Q: The target is a DUF4936 domain-containing protein from unclassified Betaproteobacteria: MTLGYYVYYRVAIDQAERAKRVVAALQQDVLALTGVRGRLLHRRDDPATWMEIYEGIADQRAFDASLAAAVDRCAFSSVLAAGSQRITEIFGPV

The starting binder is an antibody Fv: VH: QVQLVQSGAEVKKPGASVKVSCKASGYTFTSYNMNWMRQAPGQGLEWMGWINTFTGKPTYADKFQGRVTFTLDTSISTAYMELSRLRSDDTAVYYCARRLRGYTDGGFDKWGQGTLVTVSS VL: DVVMTQSPLSLPVTLGQPASISCRSSQSLESIFGNNYLHWYLQKPGQSPQLLIYLASDRAWGVPDRFSGSGSGTDFTLKISRVEAEDVGVYYCMQTLQILRTFGQGTKLEIK

A model of the two together, with the target as the first chain:
Amino acid sequence: MTLGYYVYYRVAIDQAERAKRVVAALQQDVLALTGVRGRLLHRRDDPATWMEIYEGIADQRAFDASLAAAVDRCAFSSVLAAGSQRITEIFGPV
Amino acid sequence: QVQLVQSGAEVKKPGASVKVSCKASGYTFTSYNMNWMRQAPGQGLEWMGWINTFTGKPTYADKFQGRVTFTLDTSISTAYMELSRLRSDDTAVYYCARRLRGYTDGGFDKWGQGTLVTVSS
Amino acid sequence: DVVMTQSPLSLPVTLGQPASISCRSSQSLESIFGNNYLHWYLQKPGQSPQLLIYLASDRAWGVPDRFSGSGSGTDFTLKISRVEAEDVGVYYCMQTLQILRTFGQGTKLEIK
């Protein structure tokens, strides 16, 4: 029916404030492109681990394309901890 | 059927460049990232990087940064890898492989047949 | 960099007998959702690699059920319940949790 996207990564400690601004801009872009409002959380016991959440996804291919384009436009890799990447896990209803 | 067909074997001299093509068929090219690996004779596999086939943005393994370039021609569903300033230890079989759909970094489910590049003086 | 260590490097097996290959990583490959970003490939003689197992335990399309993967964190195993002649080749593990993808050094399976 609809899918949920759960995207996590580690942020470079000295880039946390910049990363907040980068992700805020990224999520506004995704909202404008797709109508999907994202959320942003961090792991309680590891504040460098962040998660973006996007739910209510009906067209996976279209959302993948829009999210990838938004990520590319914001120079996202510059705020990641060394060796880290965006890891996406996708869930659907049972 | 999903296929990745690579260009033919190349013999090059040290200092030259090589460009290997990887033509995709049987699937939506821009929906799957393309990875590049190499395998020296009798050795294991080494990842060189990948290109996002939708955005065209490459990511290179640090070892190859500055010598390798990944490009696309989406009109013919083809990815390219160009390696410059070749050395004899660049002699290897070069592979393209697409990422498994539906999972970020979920492994490579289809591989090209490989392109042997021989670098000798 | 995540170092992937396979054992054994050479594995002679009698046809019809089980085989087991170990892969250990220098860092955990487990995501925060519990998925393990560890994959297994077989490279048959003269061929390109083919995906056998992805995410530690999921069989790729068309892979016989005599192949199974298990493990989590840093310790993973590929098992073949009954080795057949077509299983000959080099087996590689690979991780994709970190941005730099790294392979094990390979395990050559031969029929003795």
């Amino acid at each position: 029916m609809t899918l949920g996207y759960y995207v996590y990564y580690r942020v470079a400690i000295d880039q946390a404030e910049r990363a907040k601004r980068v992700v805020a801009a990224l999520q506004q872009d995704v909202l404008a492109l797709t109508g999907v409002r994202g959320r942003l959380l961090h792991r309680r016991d590891d504040p460098a681990t962040w998660m973006e959440i996007y739910e209510g996804i009906a067209d996976q291919r279209a959302f993948d394309a829009s999210l990838a384009a938004a990520v590319d436009r914001c120079a996202f890799s510059s705020v990641l901890a060394a060796g880290s990447q965006r890891i996406t896990e996708i869930f659907g209803p049972v | 059927q999903v296929q990745l067909v690579q260009s033919g074997a190349e013999v090059k001299k040290p200092g030259a460049s090589v460009k290997v093509s990887c033509k995709a068929s049987g699937y939506t090219f821009t929906s799957y990232n393309m990875n590049w690996m190499r395998q020296a004779p009798g050795q294991g596999l080494e990842w060189m990087g990948w290109i996002n086939t939708f955005t065209g943005k490459p990511t290179y393994a640090d070892k190859f940064q500055g010598r390798v370039t990944f490009t696309l021609d989406t009109s013919i569903s083809t990815a390219y890898m160009e390696l410059s300033r070749l050395r004899s230890d660049d002699t290897a079989v070069y592979y393209c492989a697409r990422r498994l759909r539906g999972y970020t970094d979920g492994g490579f489910d289809k591989w090209g047949q490989g392109t042997l590049v021989t670098v000798s003086s | 960099d995540v170092v992937m260590t396979q054992s054994p490097l050479s594995l002679p097996v009698t046809l019809g007998q089980p085989a087991s290959i170990s892969c250990r990583s220098s860092q955990s490959l487990e995501s925060i959702f519990g998925n393990n970003y560890l994959h297994w490939y077989l490279q048959k003689p003269g061929q390109s690699p083919q995906l056998l197992i992805y995410l530690a335990s999921d069989r790729a399309w068309g892979v016989p059920d005599r192949f199974s993967g298990s493990g989590s964190g840093t310790d993973f195993t590929l098992k073949i319940s009954r080795v057949e002649a077509e299983d000959v080749g080099v087996y590689y593990c690979m991780q994709t949790l970190q941005i730099l993808r790294t392979f094990g050094q390979g395990t050559k399976l031969e029929i003795k």

Where do they meet?

A: VL loops cover a strand surface including target Y6, Y8, M51, I87, E89 and F91, and the loop around G83 and Q85. VH faces the helical stretch from target Q60 to D72. All structures and outcomes here are computed predictions, with nothing measured. Numbering is sequential along each chain; binder residues carry VH or VL, and unprefixed residues are the target's.

Q: What happens in trial 1, with VH R101W and VL I32M?

A: It ranks worse than the start, which remains the parent, the best design so far. Tryptophan replaces a positive charge near R61 with packing against Q60 and R61. Methionine keeps the Y8 contacts but loses M51, and VL I99 lets go of G83. These losses may outweigh the relieved repulsion.

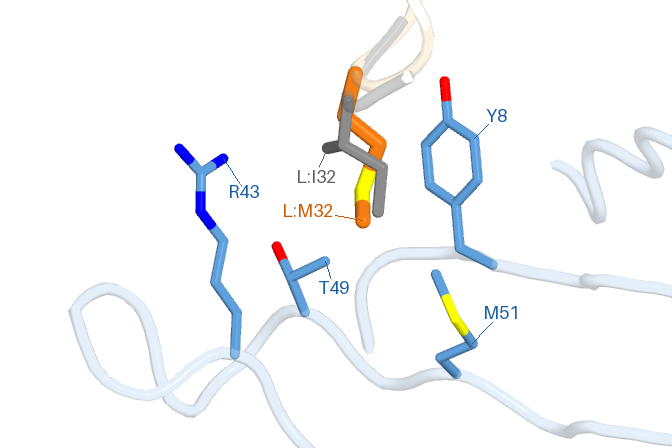
VL I32M near Y8 and M51, with the old side chain gray, the new one orange and target residues blue. In every panel, a dashed line is a polar contact in that particular model; the text counts only contacts that most of the models share.

Q: And trial 2, VL S31H with VL L97G?

A: Predicted affinity falls sharply. In the parent, VL S31 hydrogen-bonds to E89 and touches Y8, while VL L97 rests against I87. The variant cannot be placed reliably, but histidine may crowd the serine's spot, and glycine removes a hydrophobic side chain.

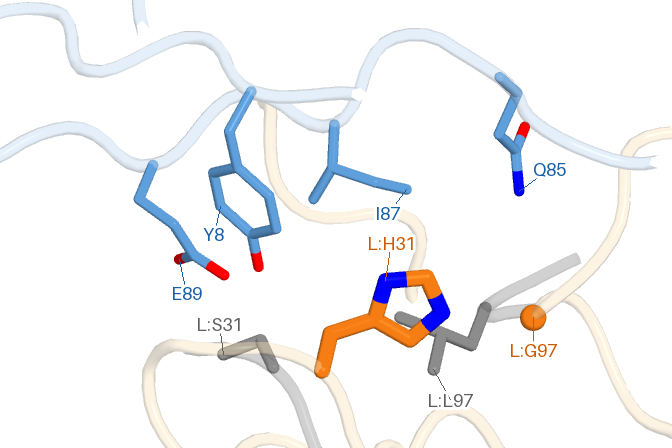
VL S31H and VL L97G beside Y8, I87 and E89.

Q: Trial 3 combines VH S31Q, VH R101E and VL Q98N. How does it rank?

A: Far worse, with no dependable binding geometry. Both VH positions lie near R61 in the parent, and VL Q98 has a backbone hydrogen bond with Q85. Glutamate would seem to suit R61, so the contacts leave this unexplained.

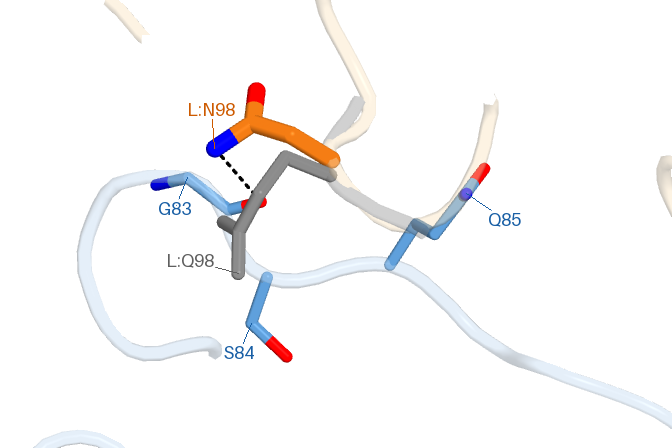
VL Q98N next to G83, S84 and Q85.

Q: What about VL Y37R and VL L97A in trial 4?

A: The model finds this much less likely to bind and settles on no clear arrangement. Both original side chains lie against I87, and the tyrosine hydrogen-bonds to E89. Arginine and a small alanine probably cover the nonpolar I87 poorly.

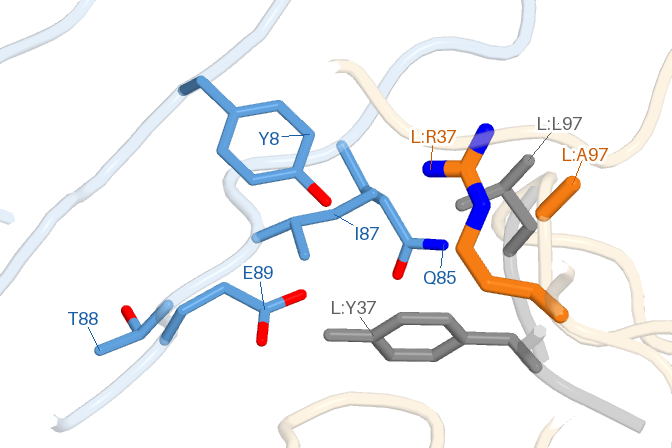
VL Y37R and VL L97A with Q85, I87 and E89.

Q: Trial 5 brings VH T104D, VL F33R and VL L97G. What follows?

A: It comes out far behind, its placement uncertain. VH T104 only grazes the target in the parent, but VL F33 nestles among Y6, M51, E89 and F91. Putting a charge on that largely hydrophobic patch while removing the leucine from I87 plausibly hurts.

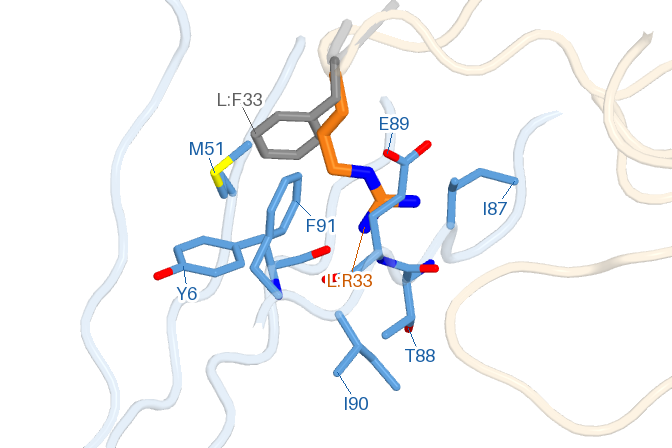
VL F33R overlaid on the parent's pose, near Y6, M51 and F91.

Q: How does trial 6 fare, with VH S31D, VH F54V and VL Q98E?

A: Predicted affinity rises, and this becomes the parent. VH D31 forms a salt bridge with R61, which serine hardly reaches. VL E98 forms another with R10, touches G83 and keeps the backbone bond with Q85. VH V54 still meets A65. Pairing acids with target arginines probably helps, though no edit is tested alone.

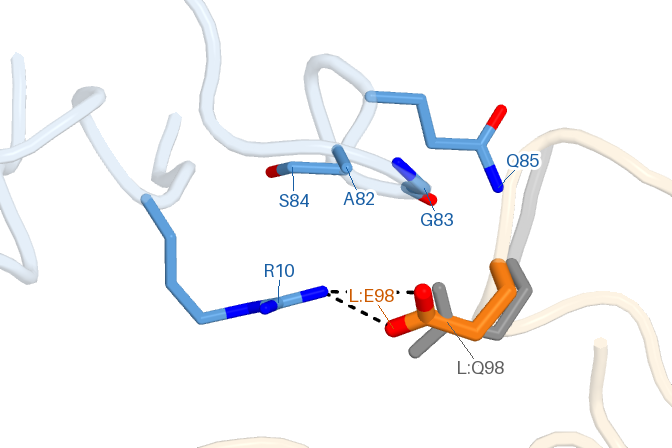
VL Q98E among R10, G83 and Q85.

Q: What do VL F33N and VL I99S do in trial 7?

A: The design ranks far worse, and no trustworthy complex emerges. In the parent, VL F33 covers the aromatic patch and VL I99 leans on G83 and Q85. Small polar replacements probably supply too little packing surface.

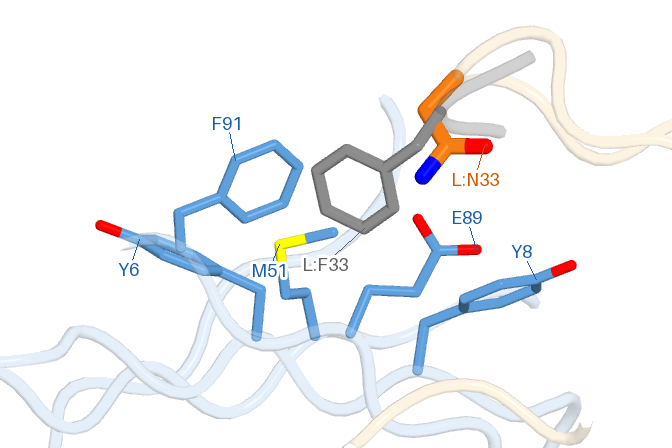
VL F33N superimposed on the parent's pose, with Y6, Y8, M51 and F91.

Q: And trial 8, VL F33R with VL R101L?

A: Binding becomes much less likely, by the model, with no reliable structure to inspect. The edits remove the ring that meets Y6, M51 and F91 and the arginine that hydrogen-bonds to Q85. Either loss could contribute.

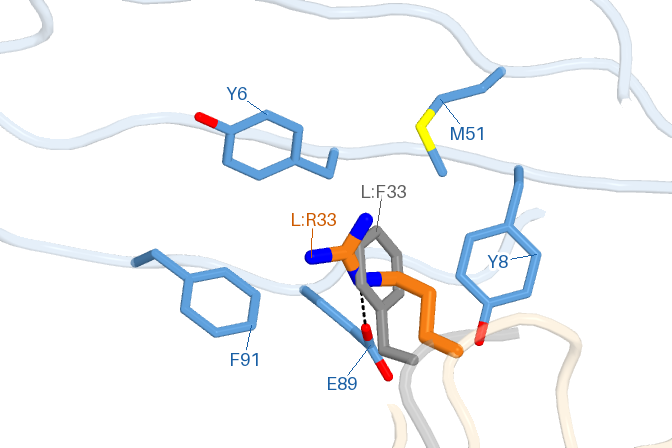
VL F33R facing Y6, M51, E89 and F91.

Q: Trial 9 pairs VH G102L with VL I32P. Where does it land?

A: Ahead in the prediction, so both edits carry forward. In CDR-H3, the glycine has no lasting target contact, whereas VH L102 makes a backbone hydrogen bond with Q60 and lies against D64. VL P32 touches Y8 as isoleucine does. The added helix contact may explain the gain, and proline may also steady CDR-L1.

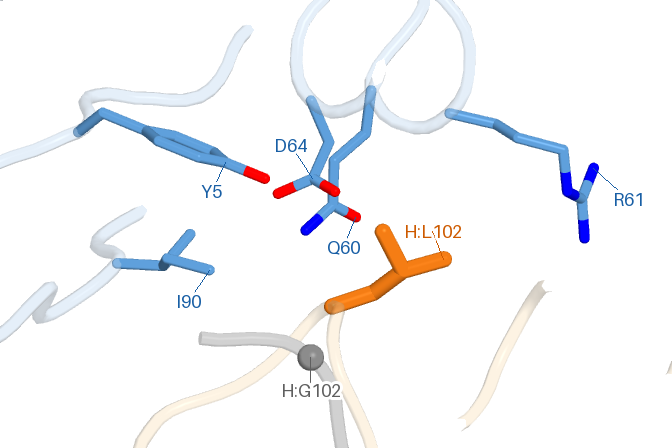
VH G102L alongside Q60, R61 and D64.

Q: What comes of VL P32W and VL F33W in trial 10?

A: Predicted affinity drops steeply. Yet VL W32 adds a backbone bond with Y8 and reaches R43, T49 and M51, while VL W33 keeps the phenylalanine's partners and adds Y8. The contacts do not explain the drop; two bulky neighbours may strain the loop.

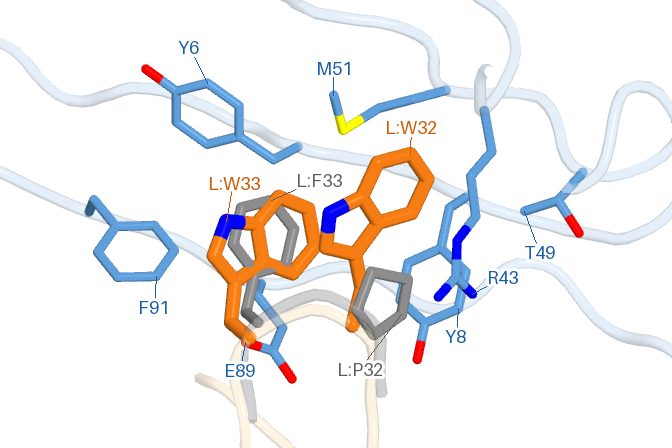
VL P32W and VL F33W with Y6, Y8, R43 and M51.

Q: And VL I99Y with VL R101S, in trial 11?

A: It ranks about level, and the parent stays. Tyrosine preserves the main-chain bond to G83 and the packing against G83 and Q85. Serine gives up the Q85 hydrogen bond, while VH T104 gains one to the I90 backbone and VL E98 touches G83. The arginine's bond appears dispensable here, perhaps through compensation.

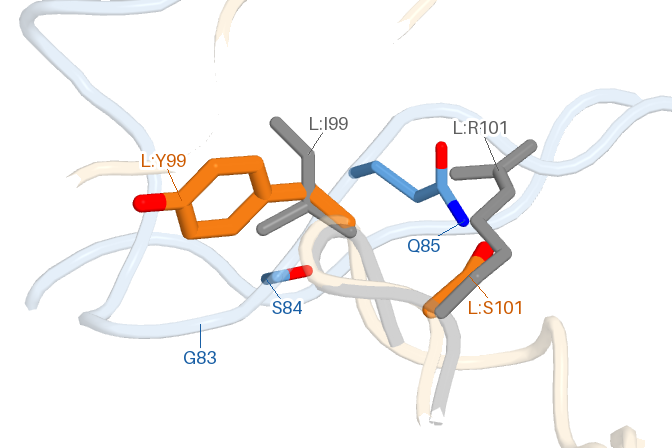
VL I99Y and VL R101S by G83, S84 and Q85.

Q: Trial 12 uses VL I99V and VL R101L. What is the outcome?

A: It comes out behind the parent. Valine keeps the isoleucine's contacts, and leucine loses the Q85 bond. Trial 11 tolerates that loss, so the cause may be the smaller valine, a poorly suited leucine or the absence of the I90 bond.

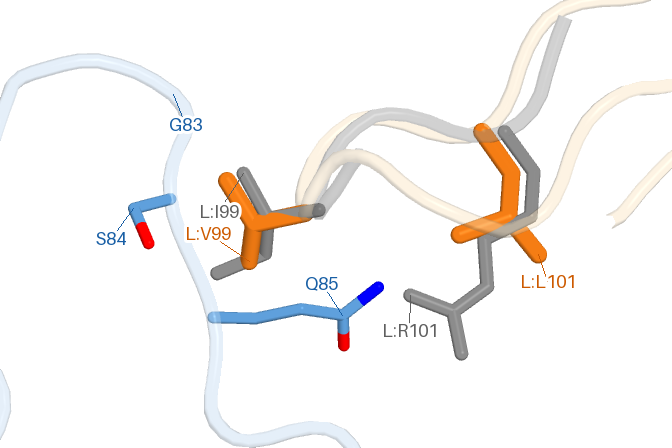
VL I99V and VL R101L near G83, S84 and Q85.

Q: What if trial 13 restores starting residues through VH D31S and VL P32I?

A: Predicted affinity falls. The R61 salt bridge becomes a hydrogen bond, and VH R101 loses a salt bridge with D64. Isoleucine adds a backbone bond with Y8, so weaker charge pairing along the helix seems the likelier cause, though losing proline may matter too.

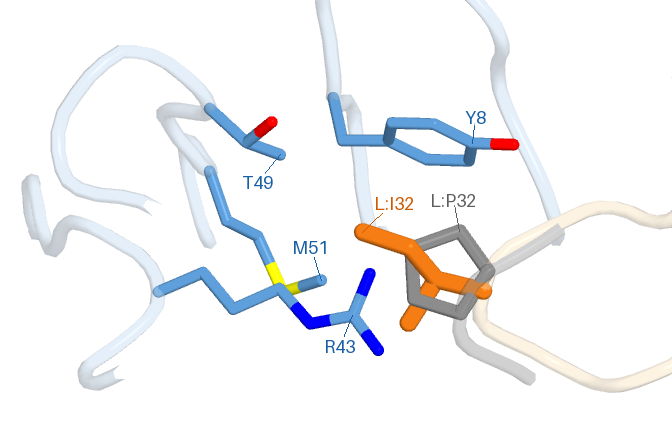
VL P32I beside Y8, R43, T49 and M51.

Q: How do VL F33K and VL Y37D perform in trial 14?

A: They rank far worse, leaving the binding mode unresolved. Charges replace the rings that cover M51, F91 and I87. Aspartate may also repel E89, to which the tyrosine hydrogen-bonds.

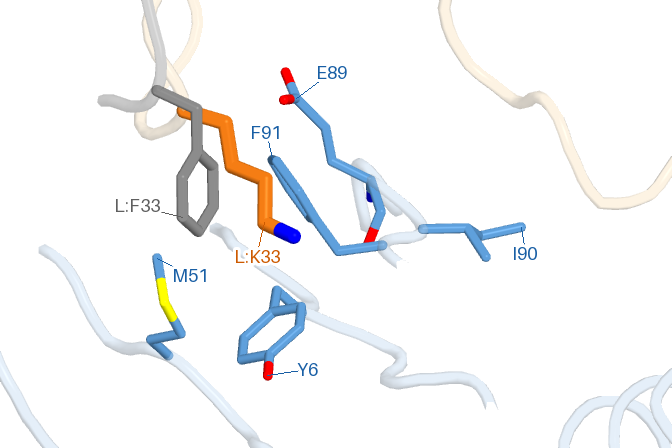
VL F33K laid over the parent's pose, near Y6, M51, E89 and F91.

Q: And trial 15, with VL S31N, VL N35F and VL R101P?

A: It is far less likely to bind, by the model, which cannot position it with confidence. In the parent, VL S31 and VL N35 hydrogen-bond to E89, and VL R101 to Q85. Phenylalanine and proline side chains cannot make such bonds, and proline may distort CDR-L3.

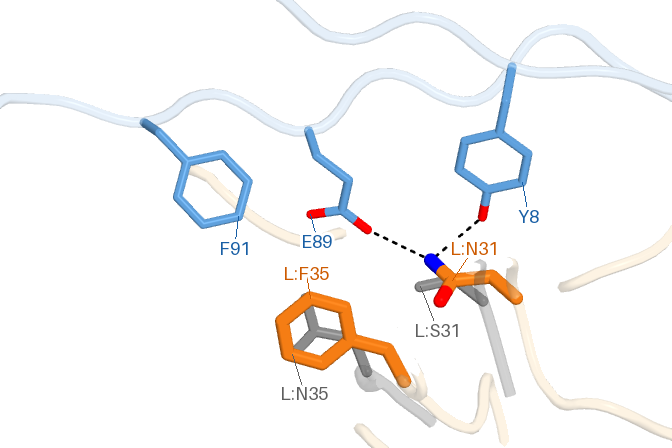
VL S31N and VL N35F around Y8, E89 and F91.

Q: Trial 16 makes VH R99S and VH L100I. How does that compare?

A: It ranks better and becomes the parent. Neither position holds a stable target contact before or after, and the only addition is VL E98 touching G83. The contacts explain little; an indirect effect on the shape of CDR-H3 is possible.

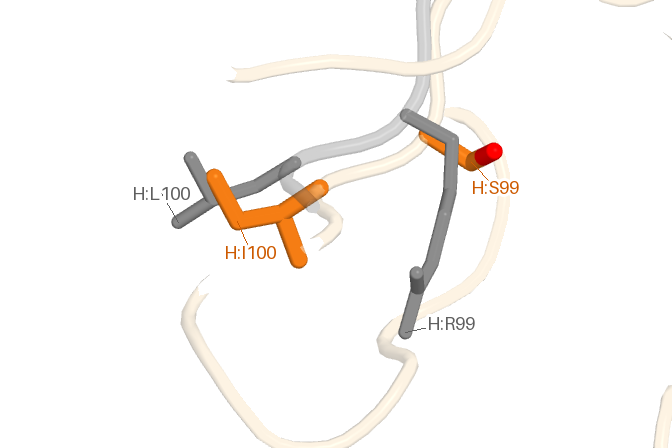
VH R99S and VH L100I, with no target residue close enough to draw.

Q: What about trial 17, with VH T28K, VL P32A and VL Y37F?

A: It falls behind in the prediction. Lysine brings a positive charge close to R61. Phenylalanine still covers I87 but lacks the hydroxyl that bonds to E89, while alanine keeps Y8 and adds a backbone bond there. VL E98 also loses its G83 and Q85 contacts. Repulsion and lost hydrogen bonds could both contribute.

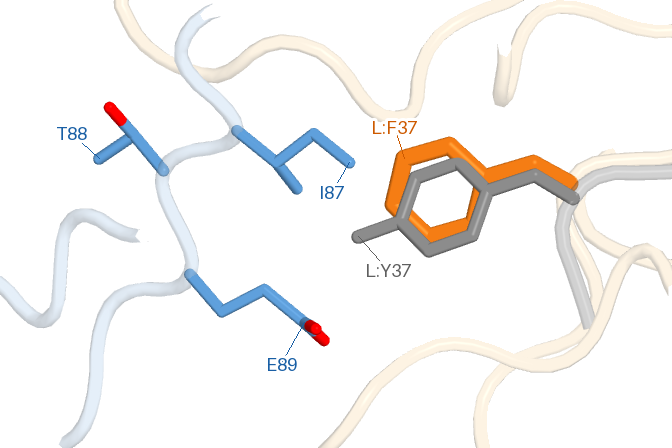
VL Y37F against I87, T88 and E89.

Q: Which design is best overall?

A: The one from trial 16, which ranks far better than the start: VH: QVQLVQSGAEVKKPGASVKVSCKASGYTFTDYNMNWMRQAPGQGLEWMGWINTVTGKPTYADKFQGRVTFTLDTSISTAYMELSRLRSDDTAVYYCARSIRLYTDGGFDKWGQGTLVTVSS VL: DVVMTQSPLSLPVTLGQPASISCRSSQSLESPFGNNYLHWYLQKPGQSPQLLIYLASDRAWGVPDRFSGSGSGTDFTLKISRVEAEDVGVYYCMQTLEILRTFGQGTKLEIK

It carries VH S31D, VH F54V, VH R99S, VH L100I, VH G102L, VL I32P and VL Q98E, and its interface is confidently predicted.

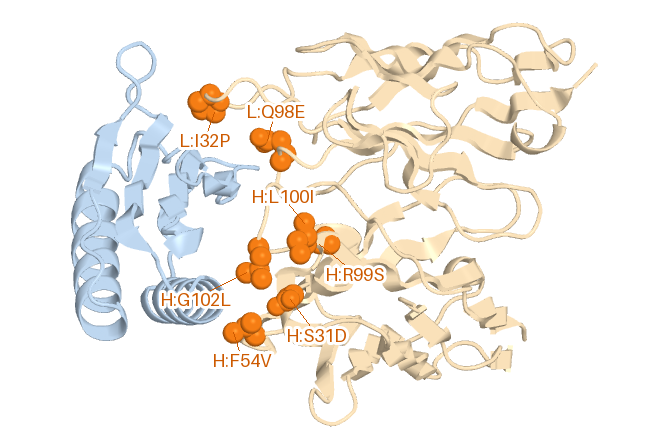
The final complex, with the target pale blue, the binder pale orange and side chains changed from the start as orange spheres.

Q: What does this target want from a binder?

A: Since edits always come in groups, individual roles are inferred. On the strands, the predictions favor phenylalanine at VL 33 against Y6, M51 and F91, a compact residue at VL 32 against Y8, and VL L97 and VL Y37 covering I87. They favor hydrogen-bond donors around E89, supplied by VL S31, VL N35 and VL Y37. CDR-L3 holds G83 and Q85 largely through backbone bonds, with some latitude at VL 99 and VL 101.

Elsewhere they favor complementary charges: acids at VH 31 and VL 98 for R61 and R10, and bases at VH 101 and VH 57 for D64 and D72, with VH L102 lying along the helix. They argue against positive charge near R61, shrinking VL L97, charged or small polar replacements for the two CDR-L1 rings, and paired tryptophans at VL 32 and VL 33.